The target was a BlaI/MecI/CopY family transcriptional regulator from Enterococcus.

Target sequence: MLELTKSEYQILTYLFKFDQALTKTELVERVPDLNSNTTALVLASLLKKGYLEVNKVKYSRTVLARAYTPSISLVEFLKDHFGEKAIQKLIAYTINSIEDNERLDQFIQLIKERKRNIKTN

Starting minibinder sequence: DEDEDEDEGEGGEVKALFLKLLVLHIPVARNFVQQVMPDFDFAEYAKASPDTPLGKLMDRAVLRSFRMLAAGDSLEEMRASVRRMYAAARAQ

The predicted pose of the binder on its target:
């Protein structure tokens, strides 16, 4: 269920977009419209709600800072909001929009590799 | 004809913002909206305030598209529904 505030959705969506562990400072640097103090509060709130985790501590400029990542995958987050059927359709629409056969072949190779890994196990 | 009033409150604003953020930042969501509405102006959407008639219309069109997706409606049905929504807005 959707239990997040507008600011929480905003920050979480950026973290999904950038797809790497980011400190508050790094996030604000990439999204200048974000307020540093408000973002810190929202990150703390998301962490408390279990939507984020601290993967590592790294230098942000000259000080050690927490680096955040979403605790759930984007796919699981979308499934929770839209259901699995809708997500399957989104994937199909994405594949159908690809006009480059070379790109489609890359997806075919990923599928073949996944199938081989399943059989080996 | 059947815009749901319960989605126009604070909960509706959060849903609209969530979908807007997905559409602007997540490629699969952007691509879906583009297939439903080939002429959708994403740059205008990024600037549109939800307090303006245009912003509200764009938010409603995106929300309608995702609701129909979740309901299992076809792409053609989504296109038709959204076209009627824009036509009704122009008549006012």
């Amino acid at each position: 269920m959707l239990e997040l505030t507008k600011s929480e959705y905003q920050i979480l969506t950026y973290l999904f977009k950038f797809d790497q562990a980011l400190t508050k400072t790094e996030l604000v640097e990439r999204v200048p419209d974000l307020n540093s103090n408000t973002t810190a509060l929202v990150l703390a709130s998301l962490l408390k709600k279990g939507y984020l985790e601290v993967n590592k501590v790294k230098y942000s400029r000259t000080v050690l800072a927490r680096a955040y990542t979403p605790s759930i995958s984007l796919v699981e987050f979308l499934k929770d909001h839209f259901g699995e059927k809708a997500i399957q359709k989104l994937i199909a629409y994405t594949i159908n929009s690809i006009e480059d056969n070379e790109r489609l072949d890359q997806f075919i190779q990923l599928i073949k590799e996944r199938k081989r890994n399943i059989k080996t196990n | 004809d059947e815009d749901e009033d319960e989605d126009e409150g604070e909960g509706g604003e959060v849903k609209a913002l969530f979908l807007k953020l997905l559409v602007l930042h997540i490629p699969v969501a952007r691509n879906f909206v583009q297939q439903v509405m080939p002429d959708f102006d994403f740059a205008e959407y990024a600037k549109a305030s939800p307090d303006t008639p245009l912003g509200k219309l764009m938010d409603r069109a995106v929300l309608r598209s995702f609701r129909m997706l979740a309901a299992g409606d076809s792409l053609e049905e989504m296109r038709a529904s959204v076209r009627r929504m824009y036509a009704a807005a122009r008549a006012q």

None of these binders was made or assayed; all structures and binding effects are computed predictions.

The first variant logged p.Lys15Met in the binder. Predicted affinity for the target improved. Lys15, in helix 1, had made no lasting contact, whereas methionine grazed target His81. An uncharged side chain may have suited this edge of the interface, although so light a touch explained little. This variant became the template for further swaps.

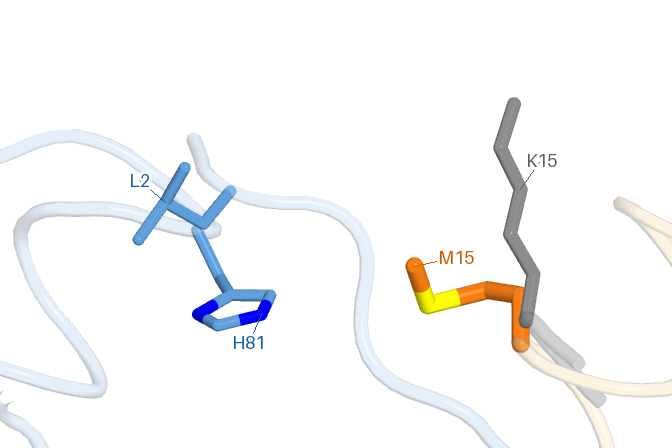
The p.Lys15Met swap near target Leu2 and His81, with the old side chain in gray, the new in orange and target residues in blue. Dashes in these pictures mark polar contacts in a single prediction; only those that persist from model to model count as bonds in the text.

Scoring of p.Phe32Trp with p.Gly72Asp placed predicted binding far below the template's. In helix 2, Phe32 had rested against target Leu90 and Tyr93, while the binder's loop residue Gly72 had formed a backbone hydrogen bond to target Lys89. The variant could not be placed reliably on the target. The larger ring may have crowded its site, or the loop may have needed glycine's flexibility.

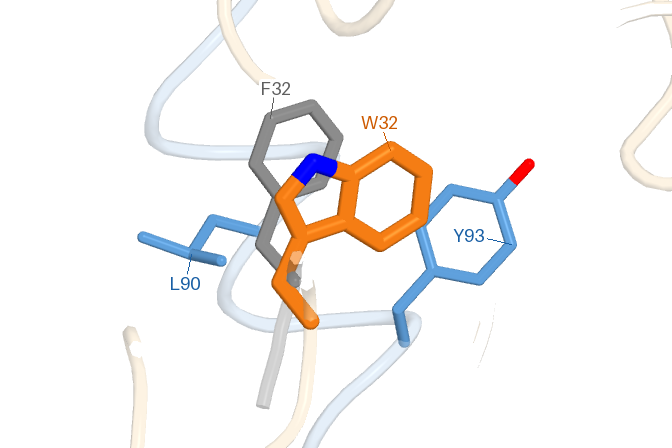
The p.Phe32Trp swap with target Leu90 and Tyr93.

With p.Val28Ala and p.Phe66Tyr, the binder was predicted to bind far less tightly. Val28 in helix 2 had met target Leu90, and Phe66 in binder helix 4 had met target Phe82. No dependable complex emerged. Trimming one nonpolar contact and adding a hydroxyl to another could each have been costly.

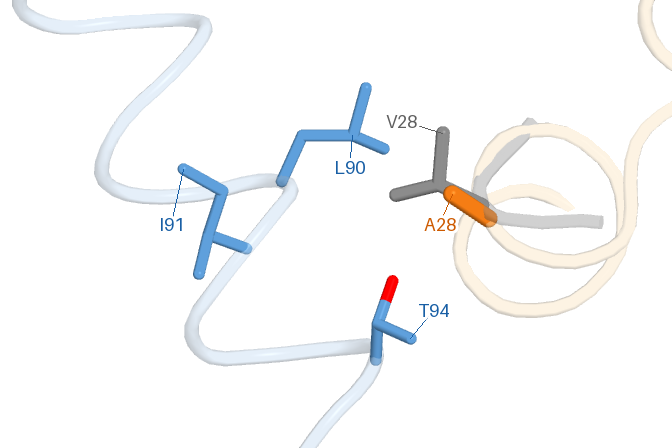
The p.Val28Ala swap with target Leu90, Ile91 and Thr94.

Had p.Leu22Gly been adopted, the target would have been held more weakly, according to the prediction. Glycine removed this helix 1 position's packing against target Leu78 and Phe82. Binder Met15 and Phe18 picked up contacts, but Phe18 lost target His81, and binder Leu21 lost target Tyr9 and Gln10. The rearrangement apparently could not replace the leucine, and glycine may also have loosened the helix.

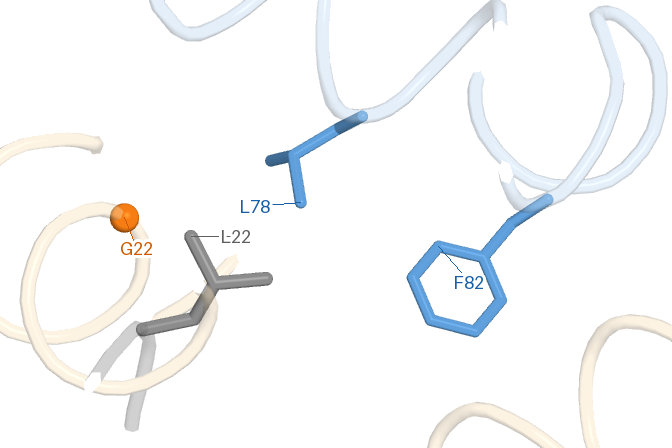
The p.Leu22Gly swap with target Leu78 and Phe82.

The next variant logged p.Met15Thr. Predicted affinity worsened. The light touch on target His81 disappeared, as did the hydrogen bond from binder His25 to target Lys17. Short and branched near the backbone, threonine probably offered less reach and less support for helix 1.

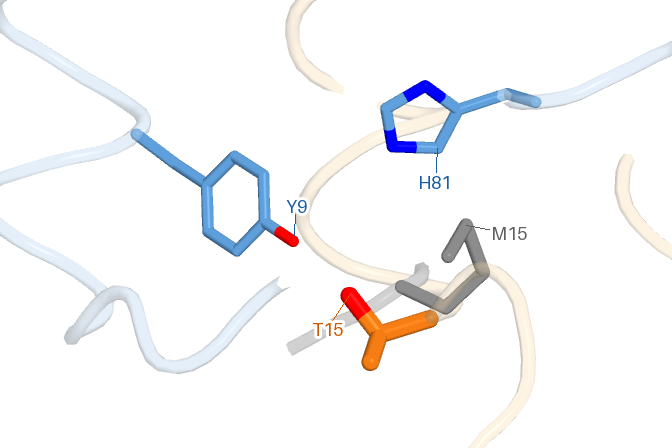
The p.Met15Thr swap with target Tyr9 and His81.

Scoring of p.Phe18Val put computed binding far below the template's. From helix 1, Phe18 had nestled among target Tyr9, Phe77 and His81. Valine yielded no trustworthy binding geometry, plausibly because it was too small to span this aromatic cluster.

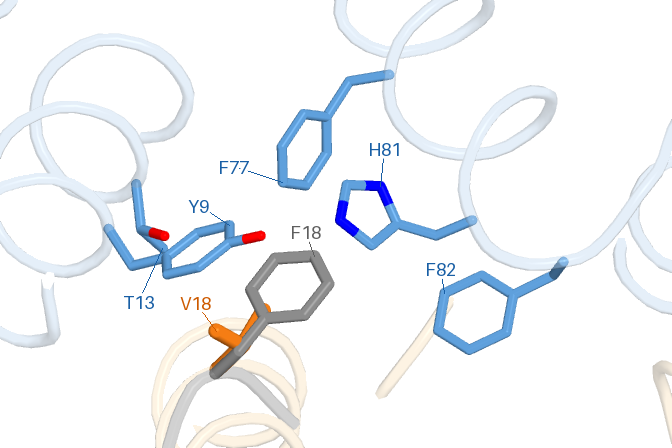
The p.Phe18Val swap with target Tyr9, Phe77, His81 and Phe82.

With p.Phe18Ile and p.Leu22Ile, the modelled binder appeared to bind far less tightly. The original helix 1 pair had covered the target's aromatic cluster and its Leu78 and Phe82; the isoleucines left the binder's placement uncertain. Both were still hydrophobic, suggesting that shape mattered at one or both positions.

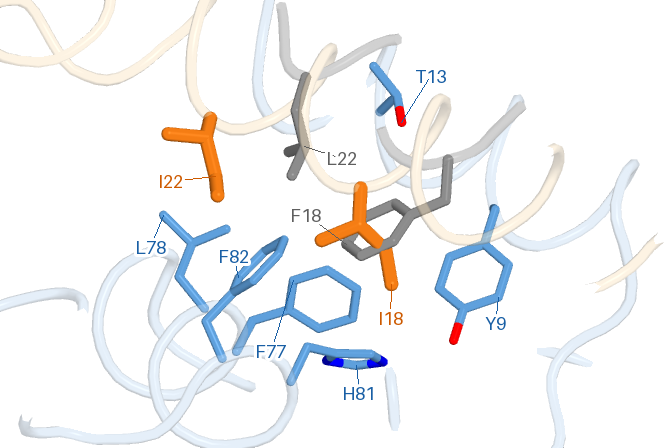
The p.Phe18Ile and p.Leu22Ile swaps with target Tyr9, Phe77, Leu78, His81 and Phe82.

Had p.Ile26Asp been adopted, the expected hold on the target would have been far weaker. Ile26, in the loop after helix 1, had leaned on target Leu74, and aspartate gave no reliable complex. Burying a carboxylate against leucine would probably have cost hydration with little in return.

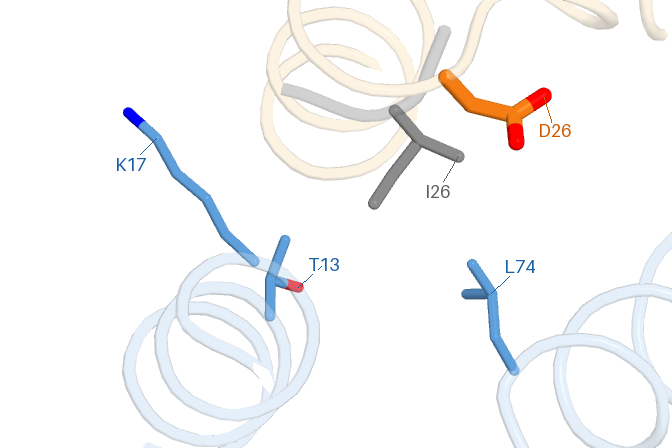
The p.Ile26Asp swap with target Thr13, Lys17 and Leu74.

Another variant logged p.Phe18Asp with p.Leu69Glu. Predicted affinity worsened greatly. Phe18 had occupied the aromatic cluster, and Leu69 in helix 4 had lain against target Ala86, Lys89 and Leu90. The new contacts could not be established. Both swaps brought charge to largely nonpolar surfaces, so either could have been responsible.

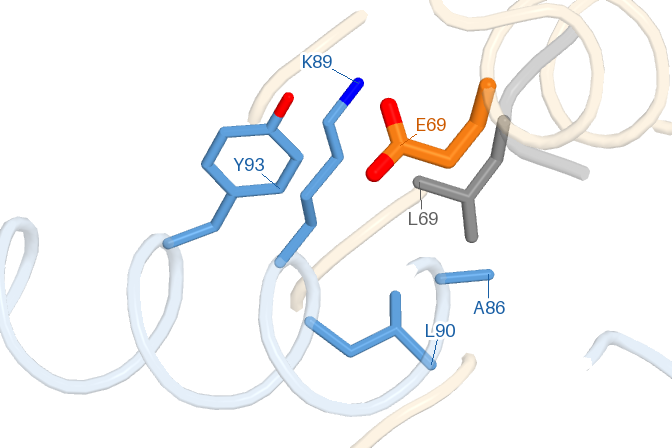
The p.Leu69Glu swap, overlaid on the template's pose, with target Ala86, Lys89, Leu90 and Tyr93.

Scoring of p.Asn31Thr with p.Phe66Met left predicted binding far below the template's. Asn31 in helix 2 had hydrogen-bonded to target Ser97, and binder Phe66 had contacted target Phe82. The variant found no convincing placement. Threonine may have missed the hydrogen bond, or methionine may have replaced the ring poorly; neither swap was tried alone.

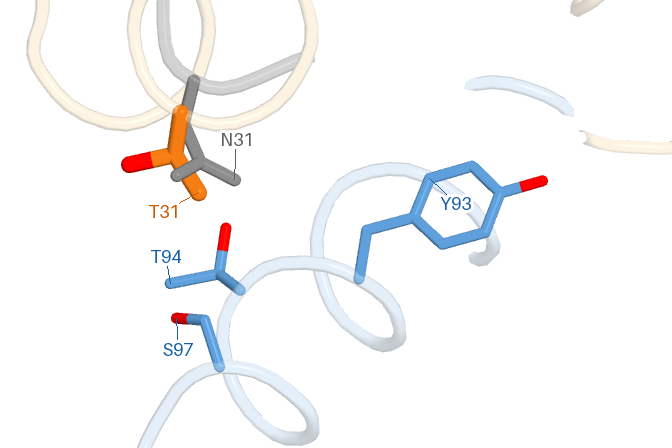
The p.Asn31Thr swap with target Tyr93, Thr94 and Ser97.

With p.Leu69Met, the binder was computed to bind far less tightly. Methionine kept target Lys89 and Leu90 but lost target Ala86, while binder Met78 gained a contact with target Tyr93. Leucine's branched tip may have fitted better, although these modest changes did not explain so large a drop.

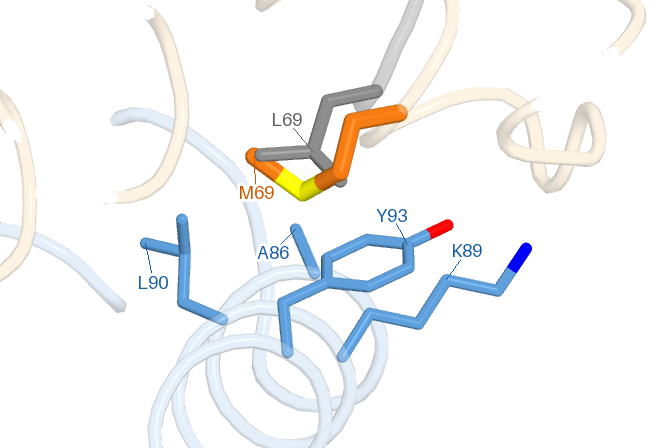
The p.Leu69Met swap with target Ala86, Lys89, Leu90 and Tyr93.

Had p.Glu13Trp and p.Phe18Gln been adopted in helix 1, the predicted hold would have weakened. Tryptophan gave up the salt bridge to target Lys6 and found no stable partner. Glutamine still reached target Tyr9 and His81, but not Phe77. Binder Val14 lost target Lys6 and Tyr9, while binder His25 gained target Thr13. Lost charge pairing and thinner aromatic packing were both plausible causes.

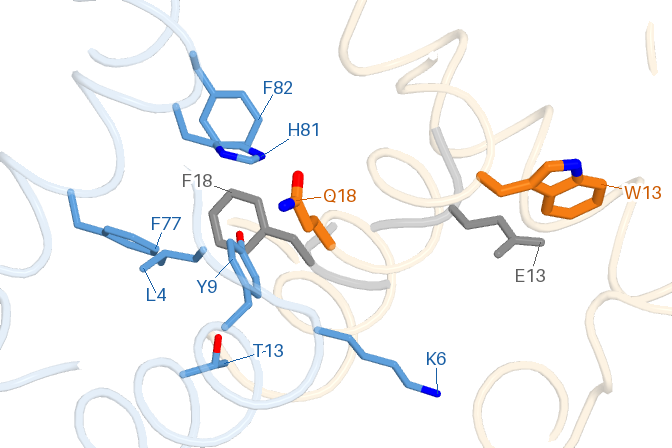
The p.Glu13Trp and p.Phe18Gln swaps with target Lys6, Tyr9, Phe77 and His81.

The following variant logged p.His25Glu. Computed affinity worsened. At the end of helix 1, His25 had touched target Tyr14 and Lys17 and hydrogen-bonded to the lysine. Glutamate made a salt bridge to that lysine but left the tyrosine; binder Leu21 and Leu22 also lost target Tyr9 and Phe82, respectively. The charge pair seemingly did not repay the lost packing.

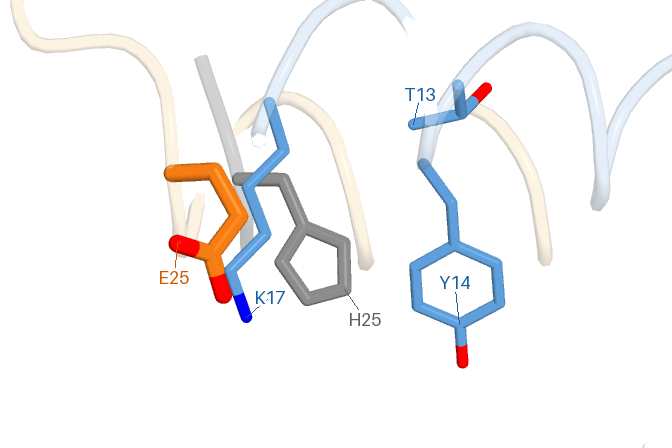
The p.His25Glu swap with target Thr13, Tyr14 and Lys17.

Scoring of p.Leu75Trp placed predicted binding far below the template's. Leu75 in binder helix 5 had only brushed target Tyr93, and tryptophan produced no credible complex, perhaps because its bulk disturbed the interface or the binder's own packing.

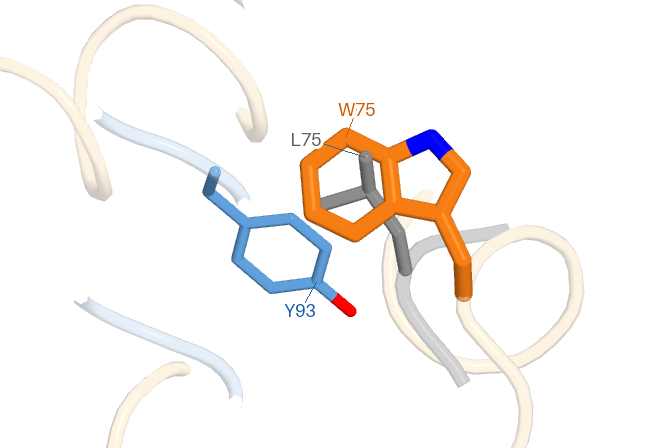
The p.Leu75Trp swap with target Tyr93.

With p.Arg64Lys, the binder was predicted to bind the target more tightly. Neither residue at this helix 4 position engaged the target consistently, so contacts did not explain the gain. The swap joined p.Lys15Met in the template.

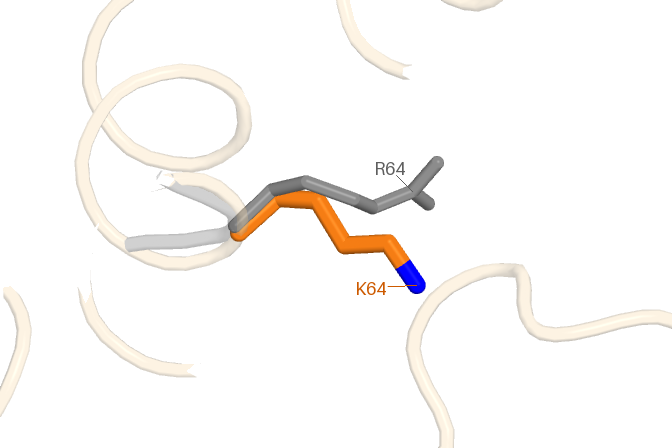
The p.Arg64Lys swap, with no target residue near enough to draw.

Had p.His25Asn been adopted, the modelled hold would have been weaker. Asparagine preserved the hydrogen bond and packing with target Lys17 but lost target Tyr14. As with glutamate, satisfying the lysine alone seemed insufficient.

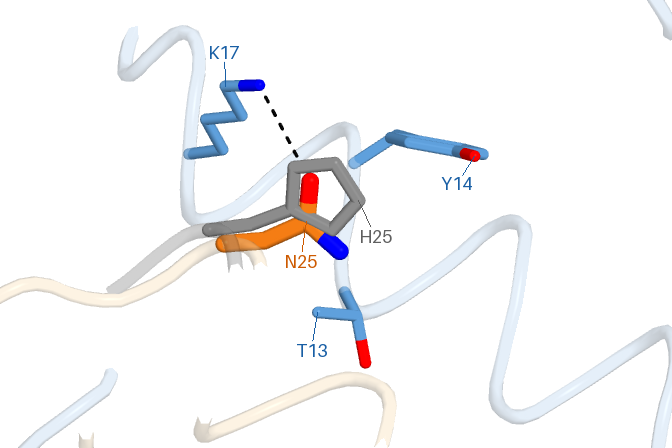
The p.His25Asn swap with target Thr13, Tyr14 and Lys17.

A further variant logged p.Leu17Ala with p.Leu75Met. Predicted affinity improved. Alanine in helix 1 still touched target Lys6, methionine in helix 5 still met target Tyr93, and binder His25 gained a hydrogen bond to target Tyr14. A smaller or more flexible side chain may have let the binder settle better, but neither swap could be credited alone. Both entered the template.

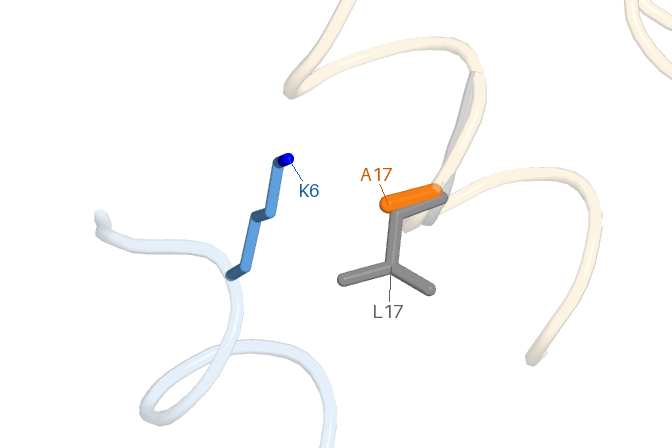
The p.Leu17Ala swap with target Lys6.

Scoring of p.His25Met put expected binding below the template's. Methionine lay against target Thr13, Tyr14 and Lys17 without histidine's hydrogen bonds. Binder Leu21 lost target Tyr9 and Thr13, and binder Ile26 also lost that threonine. Taken with glutamate and asparagine, this suggested that the site rewarded packing and hydrogen bonding together.

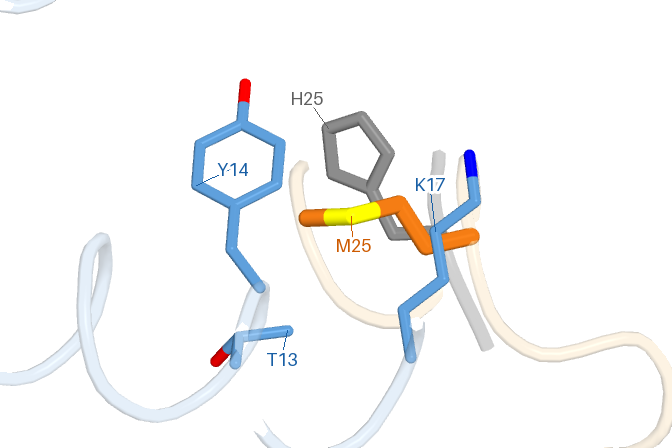
The p.His25Met swap with target Thr13, Tyr14 and Lys17.

With p.Val28Asn, the binder was predicted to bind far less tightly. Valine in helix 2 had sat against target Leu90, whereas asparagine left the complex unresolved. A polar amide probably suited that nonpolar surface poorly.

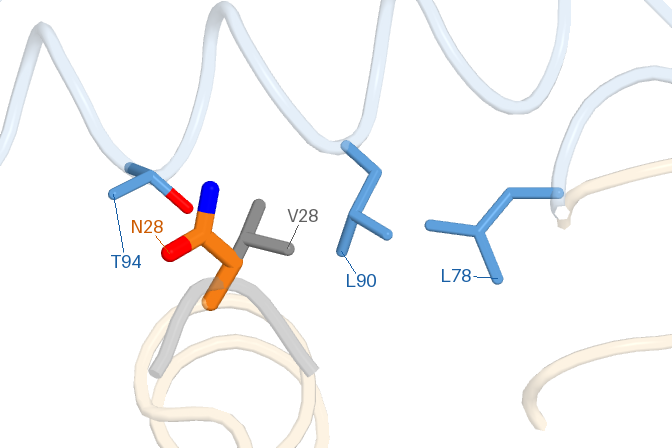
The p.Val28Asn swap with target Leu78, Leu90 and Thr94.

The best design carried p.Lys15Met, p.Leu17Ala, p.Arg64Lys and p.Leu75Met. Its interface was confidently modelled, and its predicted binding was far better than the starting design's.

Final sequence: DEDEDEDEGEGGEVMAAFLKLLVLHIPVARNFVQQVMPDFDFAEYAKASPDTPLGKLMDRAVLKSFRMLAAGDSMEEMRASVRRMYAAARAQ

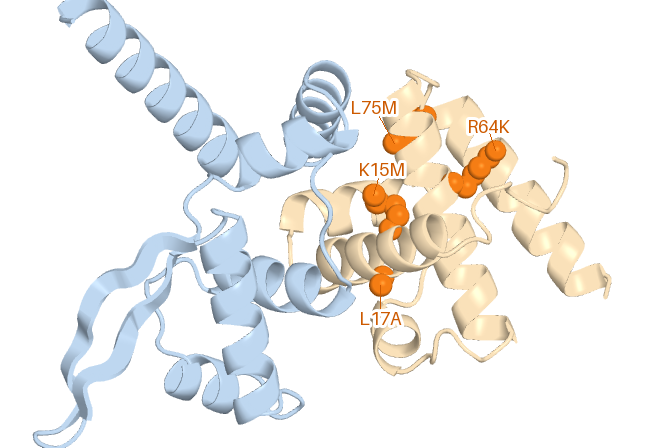
The final complex, with the target in pale blue, the binder in pale orange and side chains that differ from the start as orange spheres.

Overall, the predictions favored a closely fitted hydrophobic face. Binder Phe18 supplied a ring for target Tyr9, Phe77 and His81, and binder Leu22 covered target Leu78 and Phe82. Binder Ile26, Val28 and Leu69 supplied branched nonpolar groups for target Leu74, Leu90 and Ala86, respectively. Binder His25 combined packing and hydrogen bonding at target Tyr14 and Lys17 better than any replacement tried. Binder Glu13, Asn31, Phe32, Phe66 and Gly72 also looked worth keeping, though they were changed only in pairs. The favored changes lay outside the main hydrophobic contacts: Met15, Lys64, and Ala17 together with Met75. The predictions argued against shrinking the hydrophobic anchors, making them polar or charged, placing tryptophan at position 75, or assuming that one hydrophobic side chain could stand in for another.